Client: The target is a sensor histidine kinase from Micrococcus luteus: MDLPARLDEFEARLHAAGFAVERSLTELEELPRSLELTVLRVVQESVTNILKHAPRRGTVRLTSELEGADRLVLCIASPMDEGEPRRDRVVVAMASGFGLAGMRERVAVFGGTLMAGPLGGCWVVRAELPLR

The starting antibody Fv, numbered sequentially along each chain, is: VH: QVQLQQSDAELVKPGASVKISCKASGYVYPFALMHWVKQKPEQGLEWIGYININSGNTKYNEKFKGKATLTADKSSSTAYMQLNSLTSEDSAVYFCKMGVSHYWGQGTTLTVSS VL: DIVMTQSQKFMSTSLGNRVSVTCKASQNVRTNVAWFQQKPGQSPKTLIYSTSYRYSGVPDRFTGSGSGTDFTLTINNVQSEDLAEYFCQQYKKVPLTFGGGTKLEIK

This is the structural model for those sequences.
Amino acid sequence: MDLPARLDEFEARLHAAGFAVERSLTELEELPRSLELTVLRVVQESVTNILKHAPRRGTVRLTSELEGADRLVLCIASPMDEGEPRRDRVVVAMASGFGLAGMRERVAVFGGTLMAGPLGGCWVVRAELPLR
Amino acid sequence: QVQLQQSDAELVKPGASVKISCKASGYVYPFALMHWVKQKPEQGLEWIGYININSGNTKYNEKFKGKATLTADKSSSTAYMQLNSLTSEDSAVYFCKMGVSHYWGQGTTLTVSS
Amino acid sequence: DIVMTQSQKFMSTSLGNRVSVTCKASQNVRTNVAWFQQKPGQSPKTLIYSTSYRYSGVPDRFTGSGSGTDFTLTINNVQSEDLAEYFCQQYKKVPLTFGGGTKLEIK
């Protein structure tokens, strides 16, 4: 598994679809393999959802940071344009388009949490993952 | 569009502390990572660290631990950098920037003079 | 720390020419490189991110290329307003680090 290379591929796909991408994906080195696969799955499903449903003229933001000594926080935010006539349909599609329950369950196996939903004009996926 | 407004230039004595502010306007949530950068003439740019305005989580360049303290006020979308035990080596222009690559404040000039 | 090296501190060119500013990373930074323009007395302005993607409002004559350790900012059809200092920055790994800068003069 080469998580950095996979993340580069996702960024390239987002660029090809017309998104700007801002990423600050630190603290992802030396993850246990099972946690690494979980991070990959959350990002992959989030990017797939963005490509299918989000308006293509905004910025996708990907961040990871360490909270305390032992918890990784991963955030993926995608645009929801002001005045977009199909904004409500995009929110419904993103909420229902995927295995949010499946992602939440997978993250919960590690004692983590996953939240997803509209926030401040963006669709946000936020995963908290213990590093133990 | 995000706009970043920094506090005015400061002239201070060695040994003092200063607190520089950076107020963000426009859309800042959910990725409100505010970075701070030091620029000295002839010596280029140095990254000081970042703060997540909403959570208060910080990351520091090891060189600036103990020198700089980053804080934020979520309700006003304002980040602060306090610089302690000032010396002439701290004289520089300090920038805030939001995101890794996108939005820069206008800069705050700090002059430490005896 | 990842060292970003801009070997040329000064470059001089004429209006309409093509100029290339280079930047070398001490470690593989993949494509996580940005380029900034700083005019005298101003804050930096983002030109390029992710090695080759122009930030909104940046003229097409600015292009970025490279990967891994070797990166280039190319300015085509140089204009008088391109008189500035140009910096690269890596953002693959903290601490984030900048190149030393390249001043472009236009004669």

Consultant: Every structure and binding outcome here is predicted, and none is measured.

Client: What happens with heavy P30T and heavy Y50L?

Consultant: Computed binding goes down. Heavy P30, in CDR-H1, rests against target V124, while heavy Y50 only grazes target T26 and E65. Threonine may suit that nonpolar contact less than proline, but the variant has no reliable pose to show it. The starting design remains the parent.

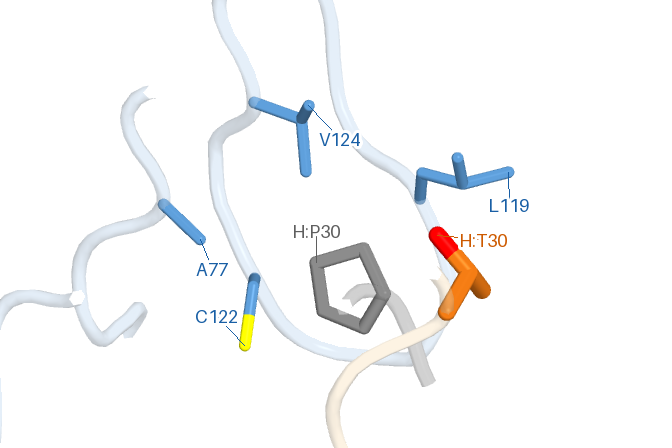
Heavy P30T near target L119 and V124, with the old side chain gray, the new one orange and target residues blue. The close-ups each come from a single predicted structure, whose polar contacts are dashed; the text goes by what most predictions agree on, which may be fewer bonds.

Client: And heavy Y27E with heavy S55F?

Consultant: That is a poorer predicted binder. Heavy Y27 lies against target G120 and C122 and hydrogen-bonds to the G120 backbone; heavy S55 just brushes target E65. Trading the ring for a charge could forfeit that packing, though no dependable pose emerges and either edit could be responsible.

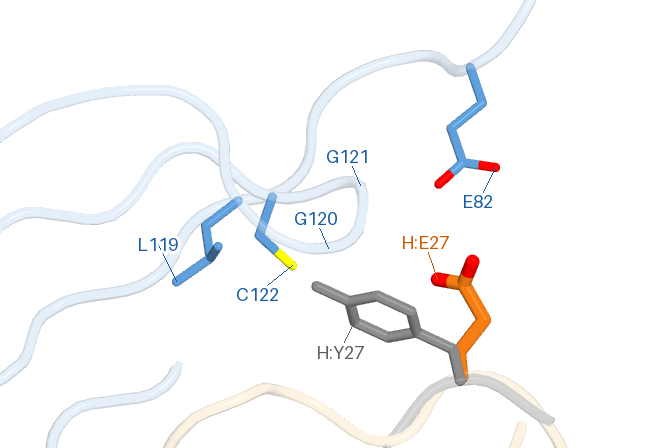
Heavy Y27E beside target G120 and C122.

Client: How about heavy Y27Q, heavy N57K and light R30Y?

Consultant: The modelled interaction gets much weaker. Besides removing the heavy Y27 ring, this takes away light R30, which forms salt bridges with target D2 and D8. Tyrosine cannot supply that charge. Heavy N57 has little contact to lose. The variant's placement is uncertain, so lost salt bridges are only a plausible cause.

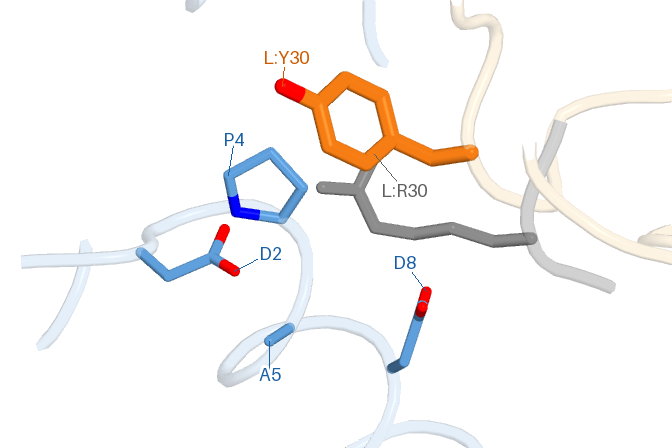
Light R30Y near target D2, P4 and D8.

Client: What do heavy S101T and heavy H102Y do in CDR-H3?

Consultant: They bring a large predicted gain. Heavy H102 packs against target E22, whereas tyrosine also lies against target R23 and hydrogen-bonds to its backbone. Heavy S101 skims target E22, and threonine makes no lasting contact. The pose shifts, bringing heavy Y29 onto target V124 and heavy P30 onto target R61 and T63, while some contacts go, including light R30's bridge to target D2. Tyrosine's longer reach may help, but the credit belongs to the pair. This becomes the parent.

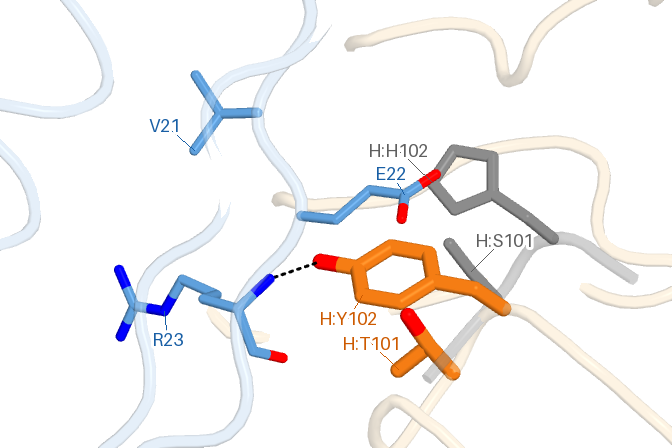
Heavy H102Y and S101T beside target V21, E22 and R23.

Client: From that parent, what about heavy S55K and light S50E?

Consultant: Computed binding falls sharply. Light S50, in CDR-L2, hydrogen-bonds to target E11, so glutamate there would set one acid against another. Heavy S55 hardly meets target L66. Repulsion is a reasonable guess, with no trustworthy pose to confirm it.

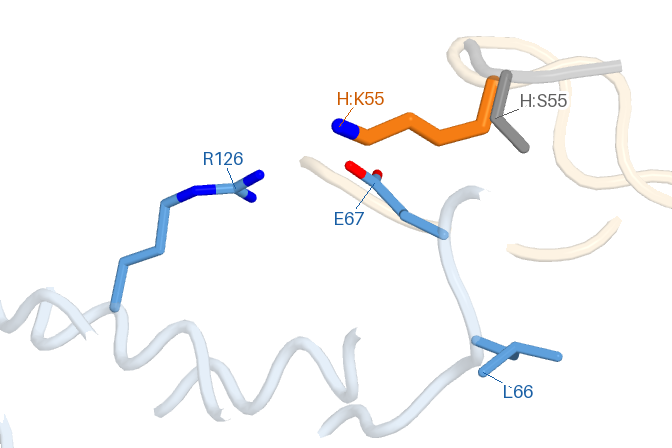
Heavy S55K near target L66 and E67, with the variant laid onto the parent's pose.

Client: Suppose we take heavy N57K, heavy Y102W and light N32K.

Consultant: The result is a far poorer predicted binder. All three replace hydrogen-bonding residues: heavy N57 bonds to the backbone of target L66 and G68, heavy Y102 to that of target R23, and light N32 to target D8. Longer lysines and a bulkier tryptophan may not reproduce that geometry, although the variant cannot be placed reliably.

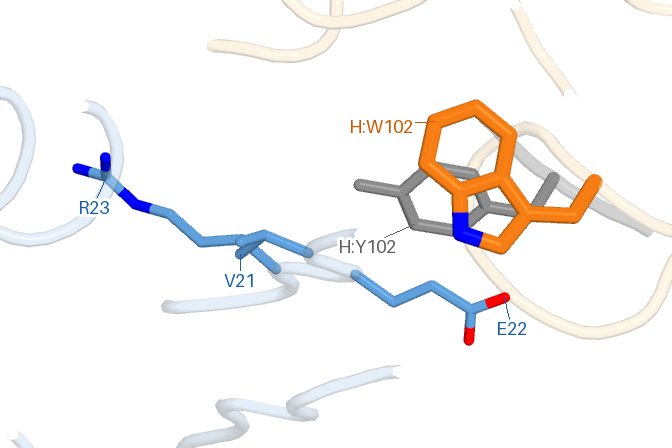
Heavy Y102W next to target V21, E22 and R23.

Client: And light R30K with light T31N, in CDR-L1?

Consultant: A large predicted loss follows. Light R30 lies against target P4 and A5 and pairs with target D8, despite the like charge of target R23 nearby. Light T31 only brushes target D8. Lysine keeps the charge but lacks arginine's flat, multiply hydrogen-bonding tip. That may matter, but the pose is unresolved and the neighboring edit could contribute.

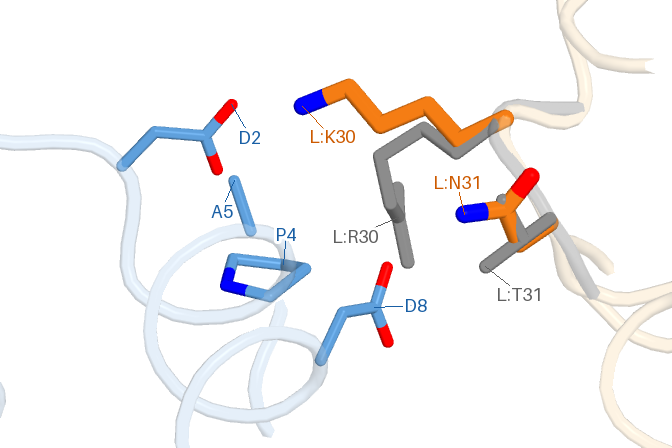
Light R30K and T31N near target P4, A5 and D8, with the variant laid onto the parent's pose.

Client: What comes of heavy Y102I and light Y91D?

Consultant: The modelled interaction weakens greatly. Isoleucine holds no steady contact, giving up tyrosine's packing on target E22 and R23 and its backbone hydrogen bond. Light Y91 grazes target R23, and aspartate forms no salt bridge there. The pose shifts, and the heavy Y29 and P30 contacts gained with this parent disappear. Some starting contacts return, apparently without compensating.

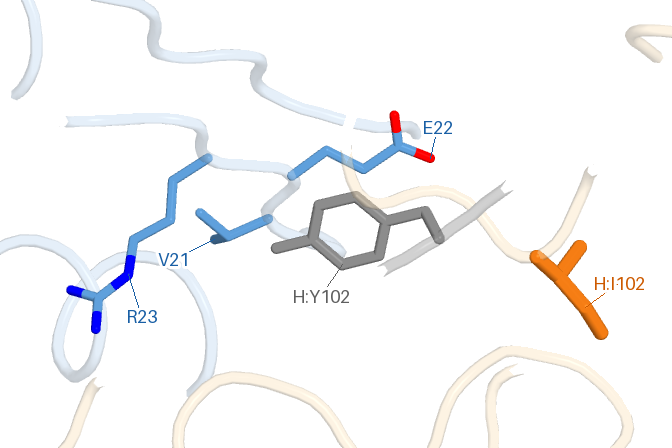
Heavy Y102I beside target V21, E22 and R23.

Client: How do heavy N57Y and light Y53N fare?

Consultant: Computed binding drops a long way. The binder takes a different pose, with heavy Y57 against target R71 instead of bonding to the target backbone at L66 and G68. Light Y53's ring leaves target H15, and the asparagine hydrogen-bonds to target S24. The original contacts may help hold the parent's orientation.

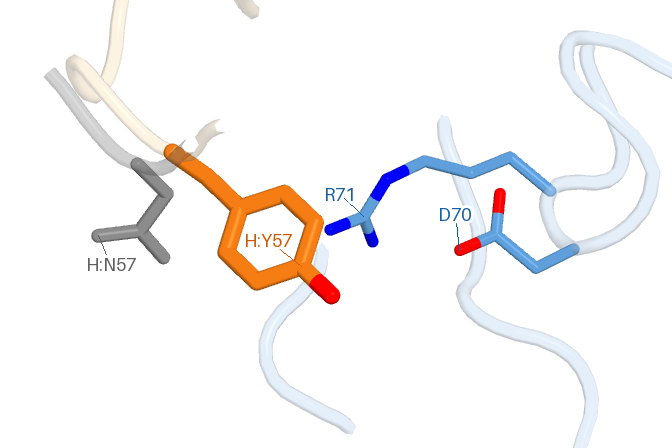
Heavy N57Y near target D70 and R71, with the parent laid onto the new pose.

Client: What about heavy Y27F, heavy L33S and light N32K?

Consultant: This is a much poorer predicted binder, again in a different pose. Heavy Y27 has only glancing contacts in the parent, while phenylalanine packs against target R61 and A77. Heavy position 33 touches lightly either way. Light K32 exchanges asparagine's hydrogen bond to target D8 for a salt bridge to target E27. These contacts look reasonable and do not explain the loss.

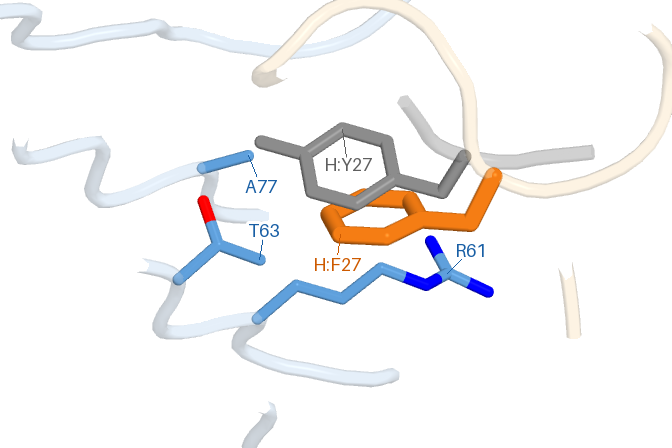
Heavy Y27F near target R61, T63 and A77, with the parent laid onto the new pose.

Client: And heavy N52Y together with light Y49G?

Consultant: The predicted loss is large. Heavy N52 scarcely touches the target, whereas tyrosine packs against target E65 and hydrogen-bonds to target T26 and the S24 and S64 backbone. But glycine erases framework residue light Y49's packing on target H15 and V21 and its bond to the V21 backbone. The pose shifts and CDR-H1 loses packing. Those losses seem to outweigh the new bonds.

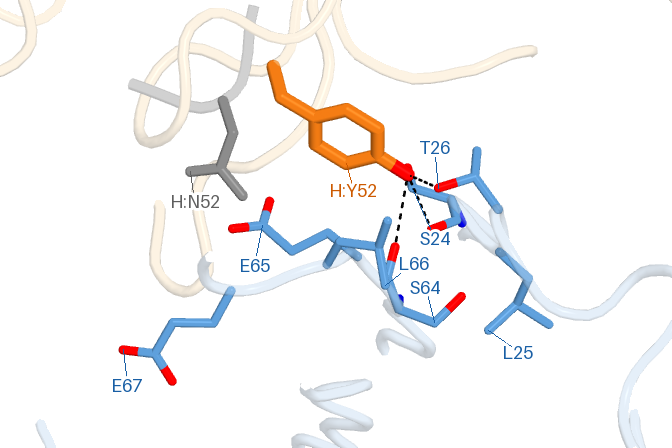
Heavy N52Y among target S24, T26, S64 and E65.

Client: What happens with heavy Y102T and light Y53L?

Consultant: The modelled interaction becomes far weaker. Two rings go, one against target E22 and R23, the other against target H15. Threonine is probably too short to replace the first, and leucine lacks the second's flat face. With no convincing pose, both remain inferences.

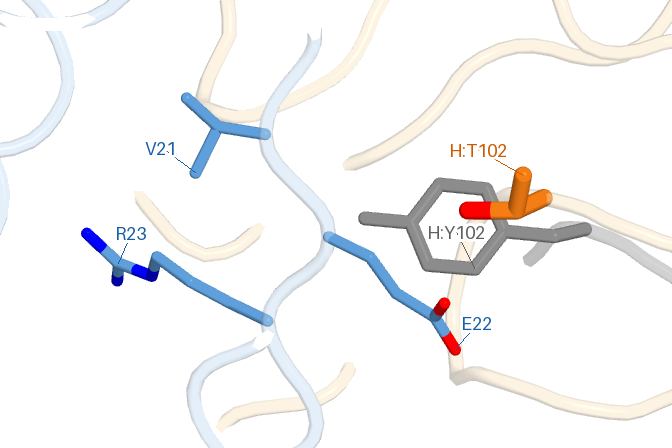
Heavy Y102T near target V21, E22 and R23.

Client: How about heavy L33W and light R30L?

Consultant: Computed binding goes down steeply. Leucine cannot keep light R30's salt bridge to target D8. Heavy L33 sits at the fringe of target S24, T26 and E65, where tryptophan might be too bulky. No firm pose is available to separate these possibilities.

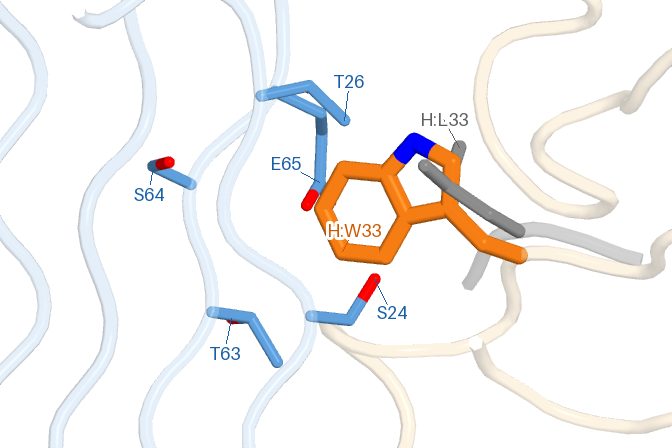
Heavy L33W near target S24, T26 and E65, with the variant laid onto the parent's pose.

Client: What do heavy V28S, heavy A32Y and heavy Y102Q give?

Consultant: A better predicted binder. Heavy S28 hydrogen-bonds to the target G120 backbone, where valine has no steady contact. Heavy A32 grazes target E65, and tyrosine finds no regular partner. Heavy Q102 keeps the packing on target E22 and trades the R23 contacts for a hydrogen bond to target R61. As the pose shifts, heavy Y27 and Y29 also engage target R61, while heavy P30 leaves it. So heavy position 102 need not be aromatic; a polar group with enough reach may serve. No edit is isolated, and all three pass into the new parent.

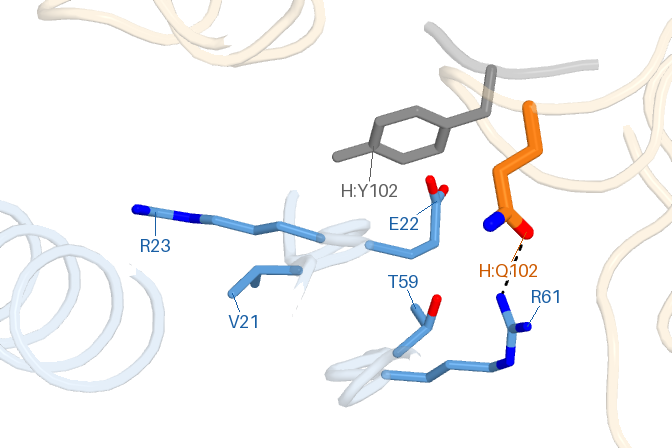
Heavy Y102Q near target E22, R23 and R61.

Client: On that parent, what about light N32Q and light K92R?

Consultant: The modelled interaction gets stronger. Light N32 now only brushes target R23, but glutamine, one carbon longer, packs against it and forms a hydrogen bond. In CDR-L3, arginine keeps lysine's salt bridge to target E29, though not its packing. Heavy S28 loses its bond to target G120. The added reach toward target R23 plausibly helps, but the edits come together, and both are carried forward.

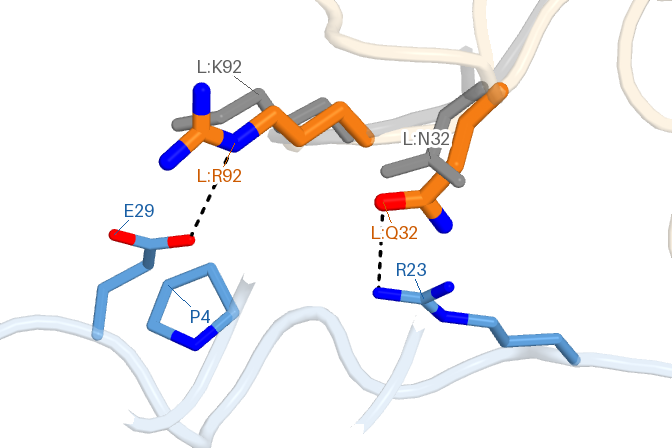
Light N32Q and K92R with target R23 and E29.

Client: And heavy S28T with heavy Y29F?

Consultant: Computed binding stays about the same. Serine and threonine both skim target G120 and G121. Heavy Y29 packs against target R61, A77, C122 and V124, while phenylalanine keeps only R61, and light Y49 loses its packing on target V21. The thinner contacts do not explain the unchanged outcome. The parent stays.

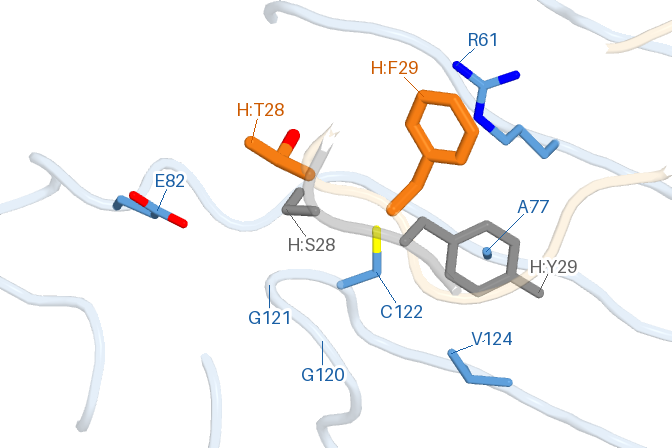
Heavy S28T and Y29F near target R61, G120, C122 and V124.

Client: Which design comes out best overall?

Consultant: The one carrying heavy V28S, A32Y, S101T and H102Q with light N32Q and K92R. It is a far better predicted binder than the start, with a confidently modelled interface: VH: QVQLQQSDAELVKPGASVKISCKASGYSYPFYLMHWVKQKPEQGLEWIGYININSGNTKYNEKFKGKATLTADKSSSTAYMQLNSLTSEDSAVYFCKMGVTQYWGQGTTLTVSS VL: DIVMTQSQKFMSTSLGNRVSVTCKASQNVRTQVAWFQQKPGQSPKTLIYSTSYRYSGVPDRFTGSGSGTDFTLTINNVQSEDLAEYFCQQYRKVPLTFGGGTKLEIK

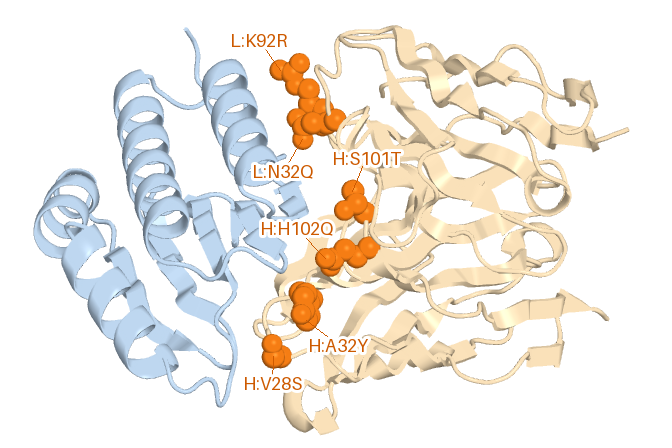
The whole final complex, with the target pale blue, the binder pale orange and side chains that differ from the start as orange spheres.

Client: So what does this target want from a binder?

Consultant: The predictions favor ring-shaped side chains on its strands and helix. Heavy Y29, P30 and F31 cover the patch around target A77, L119, C122 and V124, while light Y49 and Y53 lie against target H15.

They also favor neutral hydrogen-bonding groups at its charged residues: heavy Q102 at target R61, heavy T101 and the V100 backbone at target E22, heavy N52 and N57 at target E65, light Q32 at target R23, and light S50 at target E11. Positive side chains pair with other target acids: light R30 with D8, heavy K59 with E27 and light R92 with E29.

The predictions disfavor replacing light R30, even with lysine, removing the rings at light 49 or 53, or putting an acid opposite target E11. Heavy 102 appears in improved variants as tyrosine or glutamine, and in poorer ones as isoleucine, threonine or tryptophan. Since every variant combines edits, these preferences are inferences from combinations.